Reworking a nanobody against ribosomal protein uL23

The starting design is a 118-residue nanobody that sits against a patch of helix, strand and loop on its target, large ribosomal subunit protein uL23 from Planctomycetota.

Target sequence: MRDPRQIVLRPLLNEKGELLKQRVRAYPFEVAVSATKIEIRNAIEQIFDNVKVVAVRTMMRKGKMRRLRYKTGRTRHWKRALVFLSPDSTIDM

Starting nanobody: QVQLVESGGGLVQPGGSLRLSCAASGFTFSKYSMNWYRQVPGQGLEWVTSIFPKGFAFYADSVKGRFTVSRDNPKSTVSLQMNSLKPEDTGVYYCMAPDRIDSTVRHWGQGTQVTVSS

Computed backbone of the complex, before any changes:
């Protein structure tokens, strides 16, 4: 089993992420592109204390168009995960 | 009575280092996530880092690789080692613990000033 820190890379603490947490108890994270839903569930439950994951939804996100020196280029693709917790579980930051 | 007390702030030149500490009392420290936020002049409150009861930590992109958070559960302290400091790191640093029962309640320390200037 891979190290949870190699699977779950960071929480997504933007305005959209806070809205999802409040409305549907979905916790957004950036995860390794190669991570499976099972790996993400196991990693989340290892990282956070007393957390039960009921579902994981993943999506590939295209990189943003950026001005990279004297040309425009796209940053790397990344994987976003929405981690849904049981009603008795929270991840607070 | 939850209490968080930050210390270790000061004036440092760019490229320097500081170590902040947060002493916690009034709760079972080992069961709480602990967080560092900062108030940067001209900007709002910015999340810096979080460390969870099992010791896993996450960092804002702006500090990743330069800052290291750690916790000492027996001593009820959380520390922030800040290396390669930049003028943009100037601000008041706050320690925060979210309440475990009411997630809308957050316990804050008084803050400690960090100034990075030549």
């Amino acid at each position: 089993m891979r190290d949870p820190r190699q699977i779950v890379l960071r929480p997504l603490l933007n305005e959209k992420g806070e809205l999802l947490k409040q409305r549907v108890r979905a916790y957004p994270f950036e995860v390794a592109v190669s991570a499976t839903k099972i790996e993400i569930r196991n990693a989340i439950e290892q990282i956070f204390d007393n957390v039960k994951v009921v579902a994981v939804r993943t999506m590939m996100r295209k990189g943003k168009m950026r001005r990279l020196r004297y040309k425009t280029g796209r940053t790397r693709h990344w994987k976003r995960a929405l981690v849904f917790l049981s009603p008795d579980s929270t991840i607070d930051m | 009575q939850v209490q968080l007390v930050e210390s270790g702030g000061g004036l440092v030149q760019p490229g320097g280092s500081l170590r902040l500490s947060c002493a916690a009392s009034g709760f079972t420290f080992s069961k709480y996530s602990m967080n560092w936020y900062r108030q940067v002049p001209g900007q709002g409150l910015e999340w810096v880092t979080s460390i969870f009861p099992k010791g896993f930590a996450f960092y804002a992109d702006s500090v990743k690789g330069r800052f290291t958070v750690s916790r000492d559960n027996p001593k009820s302290t959380v520390s922030l080692q800040m290396n390669s400091l930049k003028p943009e790191d100037t601000g008041v640093y706050y320690c925060m613990a979210p309440d475990r029962i009411d997630s809308t309640v957050r316990h804050w320390g008084q803050g400690t000033q960090v100034t990075v200037s030549s």

Numbering runs sequentially along each chain, without an antibody scheme. The binder's CDR2 lays F52, F56 and F58 across the target's P4, R5, V8 through P11, I47, F48 and M93, while framework residue W47 rests on the target's P11 and L13. Binder residues S33, Y37 and R106 hydrogen bond to the backbone of the target's tail, D92 and M93.

All structures and binding outcomes here are computational estimates, and none has been measured. Each candidate is built on the best design so far, the baseline, and compared with it. Replacements are always in the binder.

The first candidate is S50G+F58N. In CDR2, S50 only grazes the target's M93, whereas F58 spreads over target residues V8 through P11, I47 and F48. The pair is predicted to be very harmful, and no reliable pose emerges. Trading a broad aromatic ring for a small amide probably costs packing, though glycine may also loosen the binder.

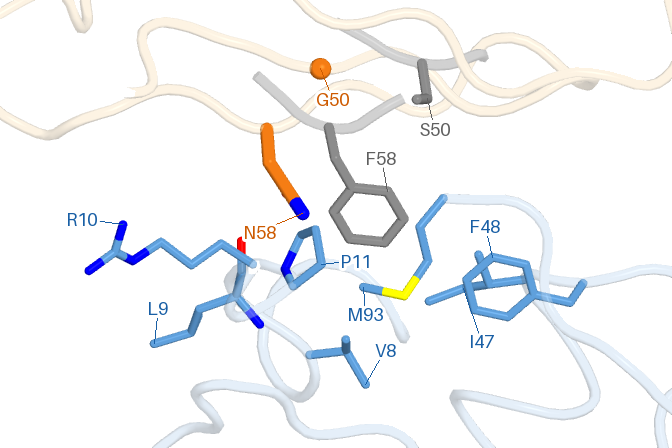
S50G+F58N near target V8 through P11, I47, F48 and M93, with old side chains in gray, new ones in orange and target residues in blue. Only one of the repeated predictions is pictured each time, with dashes for its possible hydrogen bonds; the discussion ignores those that don't recur across predictions.

F52E+F56Y changes the other CDR2 rings. F52 lies against the target's F48 and M93, and F56 against its P4, R5 and I47. The modelled interface deteriorates sharply, leaving the binder's position uncertain. A charged glutamate beside greasy side chains is a plausible cause, but the tyrosine cannot be cleared.

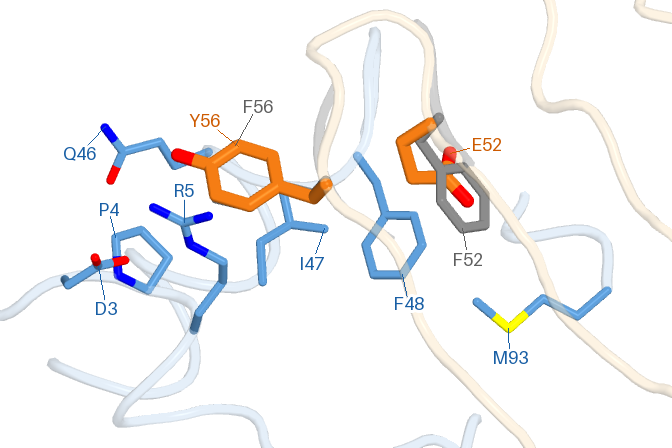
F52E+F56Y near target P4, R5, I47, F48 and M93.

Next comes S33K+M96Y. S33, in CDR1, hydrogen bonds to the backbone of target D92, and M96, in CDR3, brushes target M93. This is a much poorer predicted binder, with no dependable placement. Both new side chains are bulkier and may crowd the target's tail.

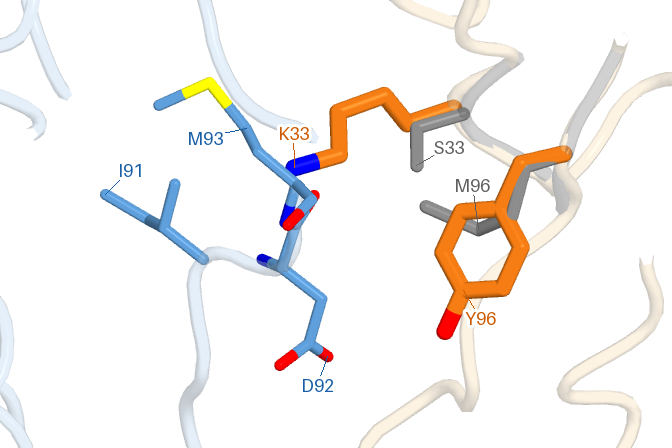
S33K+M96Y, laid onto the baseline's pose, near target I91, D92 and M93.

In N35R+S50P, the outgoing N35 of CDR1 leans on target M93, which S50 only skims. The modelled interface deteriorates, and the pose shifts. R35 forms a salt bridge with target E18 and contacts L13 and M93, while P50 lightly meets target P11 and L13. The binder's R100 also pairs with target D92. However, binder F58 loses target F48, P98 loses target D92, and R106 gives up its backbone bond. The new charge pairs apparently fail to repay the disturbed fit.

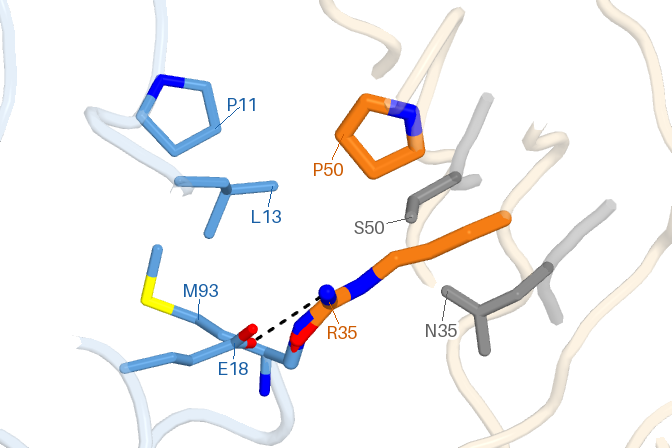
N35R+S50P near target P11, L13, E18 and M93.

P98I alone replaces a CDR3 proline that rests on target D92. It is predicted to be strongly harmful, and the complex cannot be modelled with confidence. In this setting, the loop may need proline's rigidity or lack room for isoleucine.

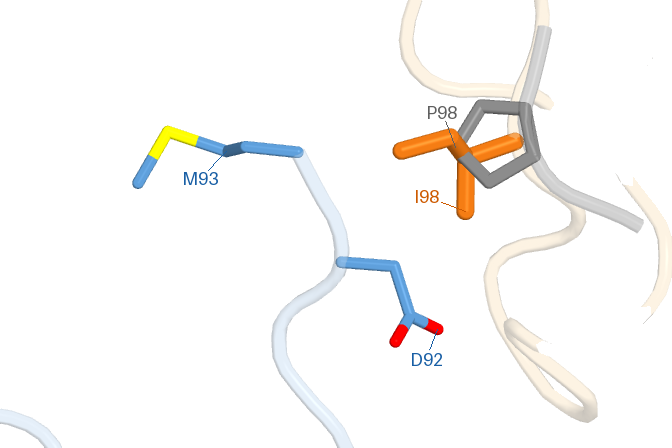
P98I, laid onto the baseline's pose, near target D92 and M93.

F56Y+F58L alters the rings covering the target's P4, R5, I47 and the stretch from V8 to P11. The result is a far poorer predicted binder without a trustworthy pose. Leucine is hydrophobic but lacks phenylalanine's flat face, which may matter here, although the tyrosine could share the blame.

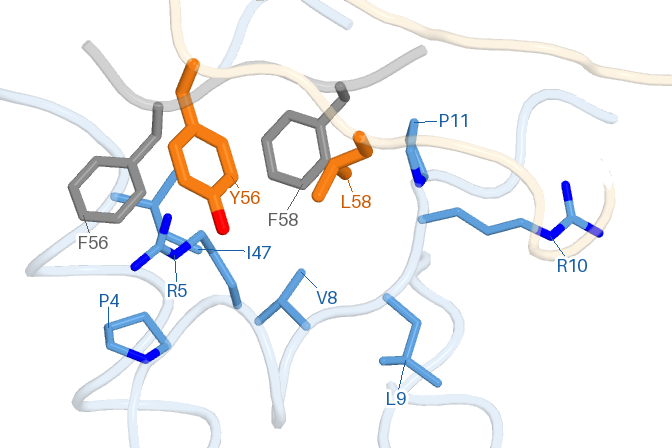
F56Y+F58L near target P4, R5, V8 through P11 and I47.

P53S changes a CDR2 proline at the fringe of target D49. The modelled interface improves. S53 hydrogen bonds to D49, and the binder's K54 now settles against that aspartate too. A small hydroxyl likely suits this acidic loop residue better than a proline ring does. P53S enters the baseline.

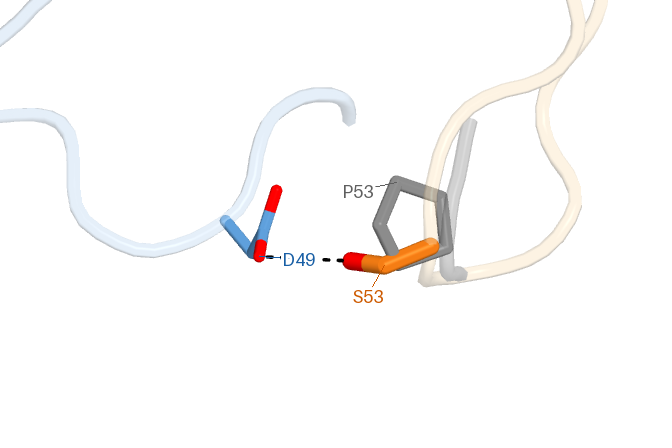
P53S beside target D49.

F52W+M96I follows. F52 now contacts the target's F48, I91 and M93, and M96 still has only a glancing contact with M93. The pair is predicted to be very harmful, yielding no convincing pose. Tryptophan may be too large for this space, or the branched isoleucine may fit badly at the base of CDR3.

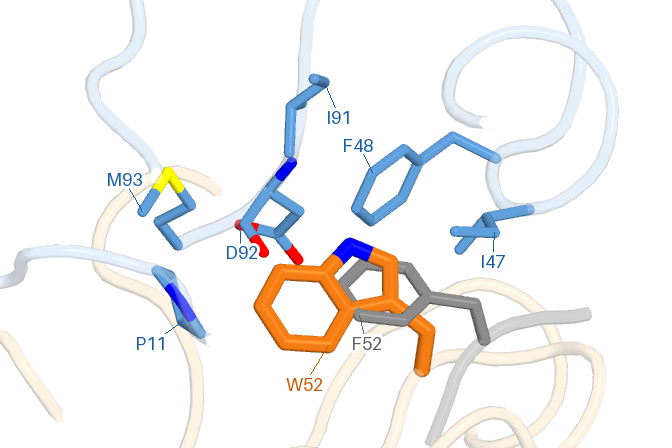
F52W near target P11, I47, F48, I91, D92 and M93.

Y32K+F52T replaces a CDR1 tyrosine with no lasting target contact, along with that same phenylalanine. This is a better predicted binder. K32 forms a salt bridge with target D92, and T52 hydrogen bonds to the backbone of target I47 while still touching F48. The binder's S33 also holds D92 more closely. Some contacts go, including binder N35 and R106 with target M93, and binder F58 with target F48. Well-placed polar bonds seem to outweigh those losses, though neither replacement can be credited separately. Both are carried forward.

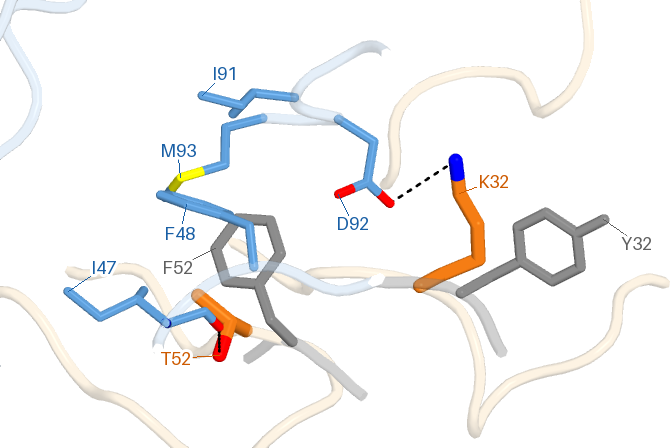
Y32K+F52T near target I47, F48, I91, D92 and M93.

S103P changes a CDR3 serine that has no consistent contact with the target. It is predicted to be harmless but brings no gain. The proline also stays clear of the target, which probably explains the indifference, and the baseline keeps its serine.

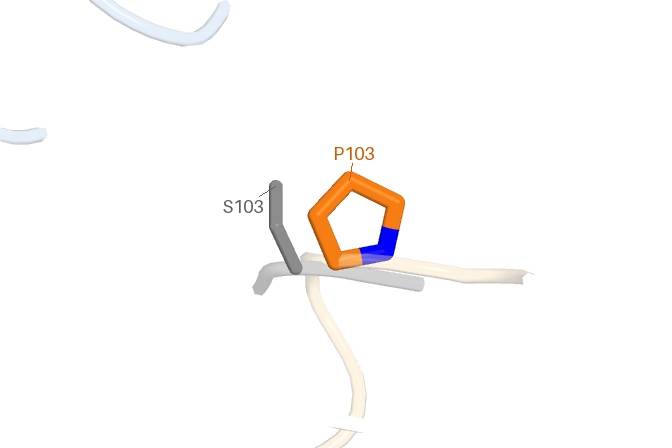
S103P, with no target residue close enough to be drawn.

In F56Y+R106E, F56 starts on the target's P4, R5 and I47, while R106 of CDR3 forms a salt bridge with target E18 and lies near the similarly charged K21. The modelled interface deteriorates. Y56 keeps R5 and I47 but loses P4, and E106 has no stable partner, although binder S50 moves onto target M93. Reversing the charge removes a possible repulsion, but the lost salt bridge and reduced ring contact may count for more.

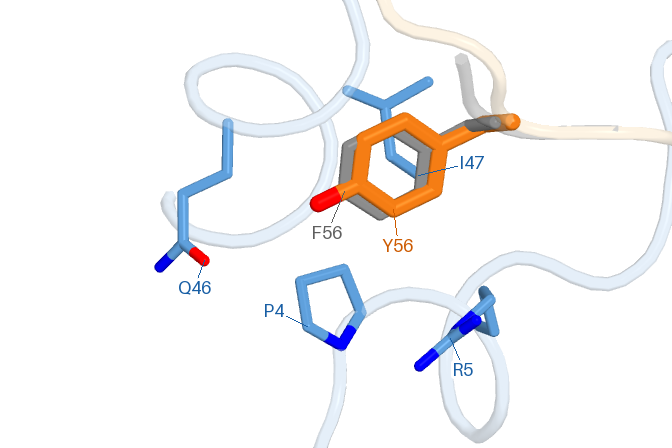
F56Y near target P4, R5, Q46 and I47.

K54H+Y59E makes two replacements in CDR2. K54 bonds to the backbone of target Q46 and lies along F48 and D49, while Y59 just reaches target R10. This is a much poorer predicted binder. H54 contacts and hydrogen bonds to D49 but leaves Q46 and F48, and binder T52 loses its bond to target I47. E59 forms no salt bridge with R10, remaining at its edge. Histidine may be a poor substitute for lysine's long, flexible chain.

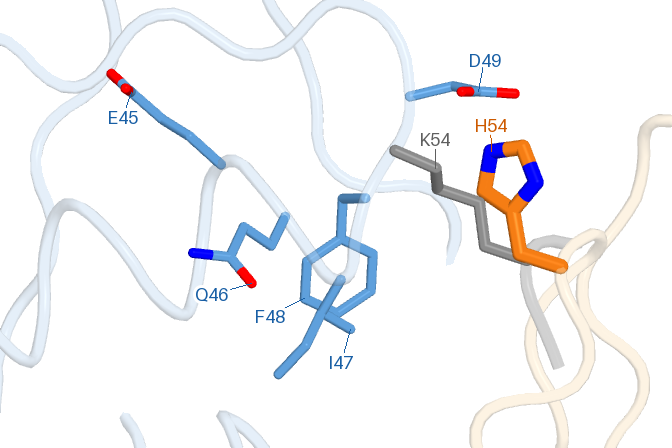
K54H near target E45 through D49.

S33Q+T52L replaces the serine bonded to target D92 and the threonine bonded to the backbone of target I47. The prediction is severe harm, with no settled pose. Leucine has no hydroxyl to make threonine's bond, and glutamine may be too long to stand in for serine. Either could be responsible.

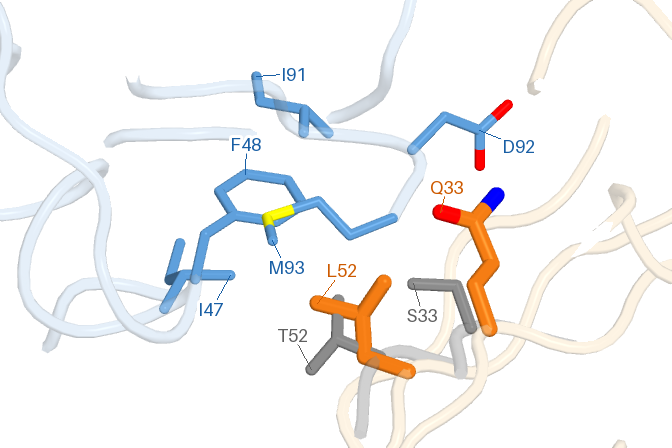
S33Q+T52L near target I47, F48, I91, D92 and M93.

Next is S50A+P98I. S50 is in faint contact with target L13 and M93, and P98 now rests on both D92 and M93. The pair is predicted to be helpful and joins the baseline. A50 sits against M93 and I98 keeps both of proline's partners, while binder W47 loses a contact with target R10. Nonpolar side chains plausibly suit the methionine. P98I alone was predicted to be very harmful earlier, so its effect appears to depend on its surroundings, whether alanine or the replacements adopted since.

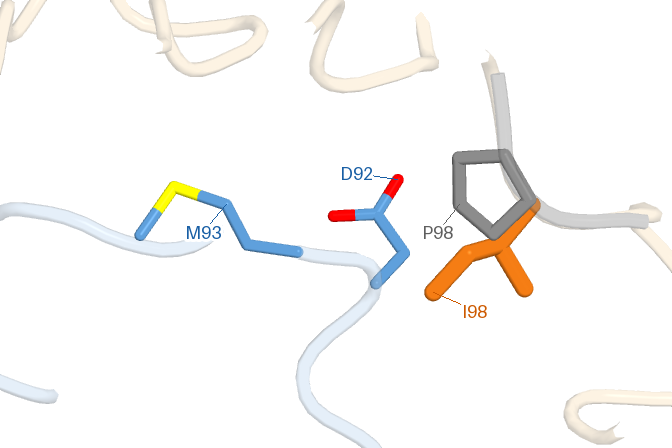
P98I near target D92 and M93.

K54A shortens the lysine lying along target F48 and D49. The modelled interface deteriorates greatly. A54 only skims target Q46 and I47, and although binder S53 recovers a hydrogen bond to D49 that had lapsed in the baseline, it does not compensate. This single replacement isolates the lysine's importance, probably because its long chain covers F48 and brings positive charge near D49.

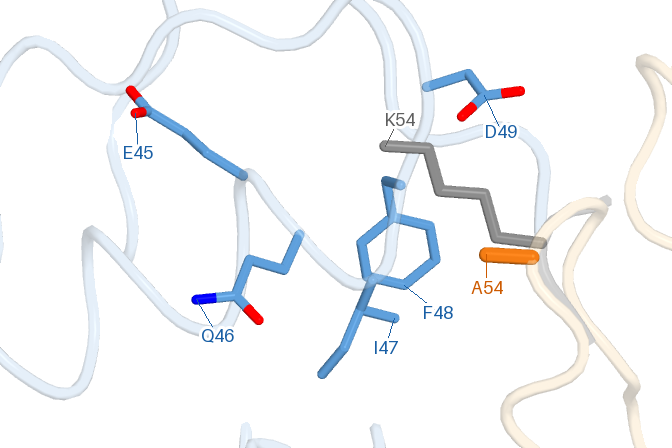
K54A near target E45 through D49.

A50V+I98F enlarges the two residues that meet target M93, of which I98 also touches D92. The candidate is a poorer predicted binder. Both new side chains reach M93, but F98 loses D92, and binder S33 trades its bond to the D92 side chain for one to the backbone. Extra bulk may unsettle the target's tail.

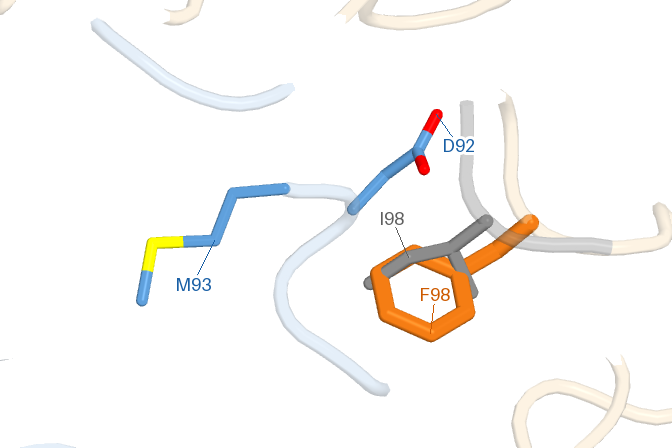
I98F near target D92 and M93.

K54I+F58L changes the lysine on target F48 and D49 and the ring now covering target V8 through P11, I47 and M93. It is predicted to be highly harmful, and no credible pose is found. Hydrophobic character alone seems insufficient at one or both positions, consistent with the earlier replacements there.

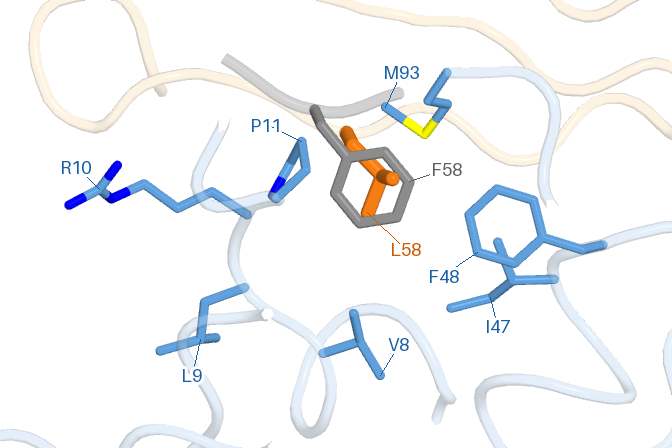
F58L near target V8 through P11, I47, F48 and M93.

F56Y+I98P adds a hydroxyl to the ring on target P4, R5 and I47, and restores proline where isoleucine meets target D92 and M93. The modelled interface deteriorates. Both new residues keep the same partners, so the contacts do not explain the decline.

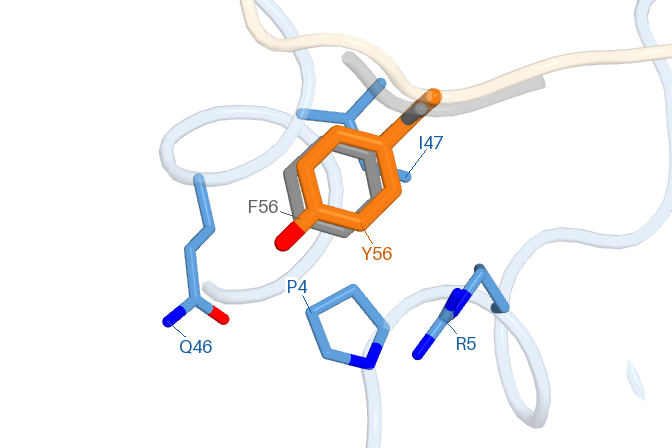
F56Y near target P4, R5, Q46 and I47.

S33K+S53E replaces the serine that holds target D92 and the one now at the edge of target D49. This is a far poorer predicted binder, with no reliable placement. Lysine might seem a natural partner for D92, but it may not fit where serine does, and glutamate would bring negative charge close to D49.

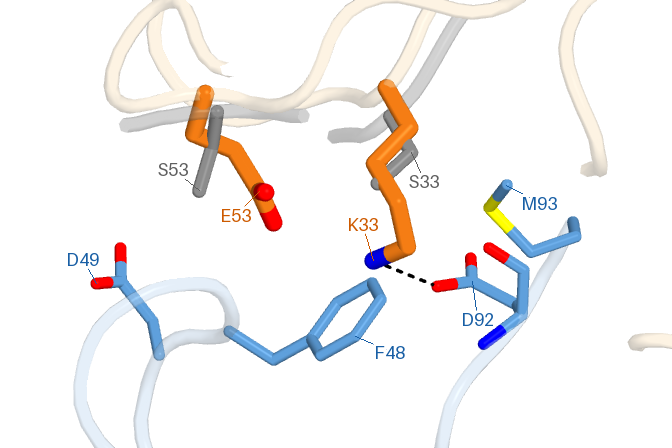
S33K+S53E near target F48, D49, D92 and M93.

The best design overall is Y32K+S50A+F52T+P53S+P98I. It is a far better predicted binder than the start, and its interface is modelled with confidence.

Final nanobody: QVQLVESGGGLVQPGGSLRLSCAASGFTFSKKSMNWYRQVPGQGLEWVTAITSKGFAFYADSVKGRFTVSRDNPKSTVSLQMNSLKPEDTGVYYCMAIDRIDSTVRHWGQGTQVTVSS

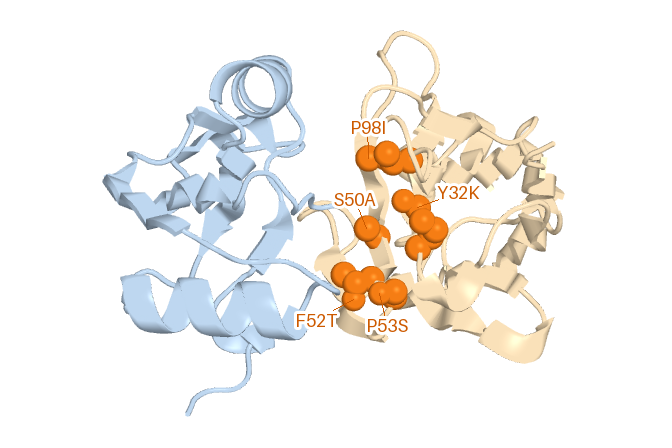
The final complex, with the target in pale blue, the binder in pale orange and side chains that differ from the start as orange spheres.

For this target, the predictions favor aromatic cover over the patch around P4, R5, V8 through P11 and I47, supplied by the binder's F56 and F58, with its W47 on target P11 and L13. Every candidate changing F56 or F58 fares worse, even with tyrosine at 56, though each carries a second replacement.

Along the target's I47 to D49, they favor a compact hydrogen-bonding threonine at binder position 52, serine over proline at 53, and the long lysine at 54. Around the target's D92, they favor a positive K32 beside a small S33. Its M93 is best served by the modest nonpolar pair A50 and I98, with the isoleucine depending on context. Binder R106 offers a salt bridge to target E18.

The predictions argue against shortening K54, and more tentatively against added bulk at binder positions 33, 50 and 98, tryptophan or leucine at 52, and acidic side chains at 52, 53 or 106. A new salt bridge appears most useful when the surrounding fit survives it.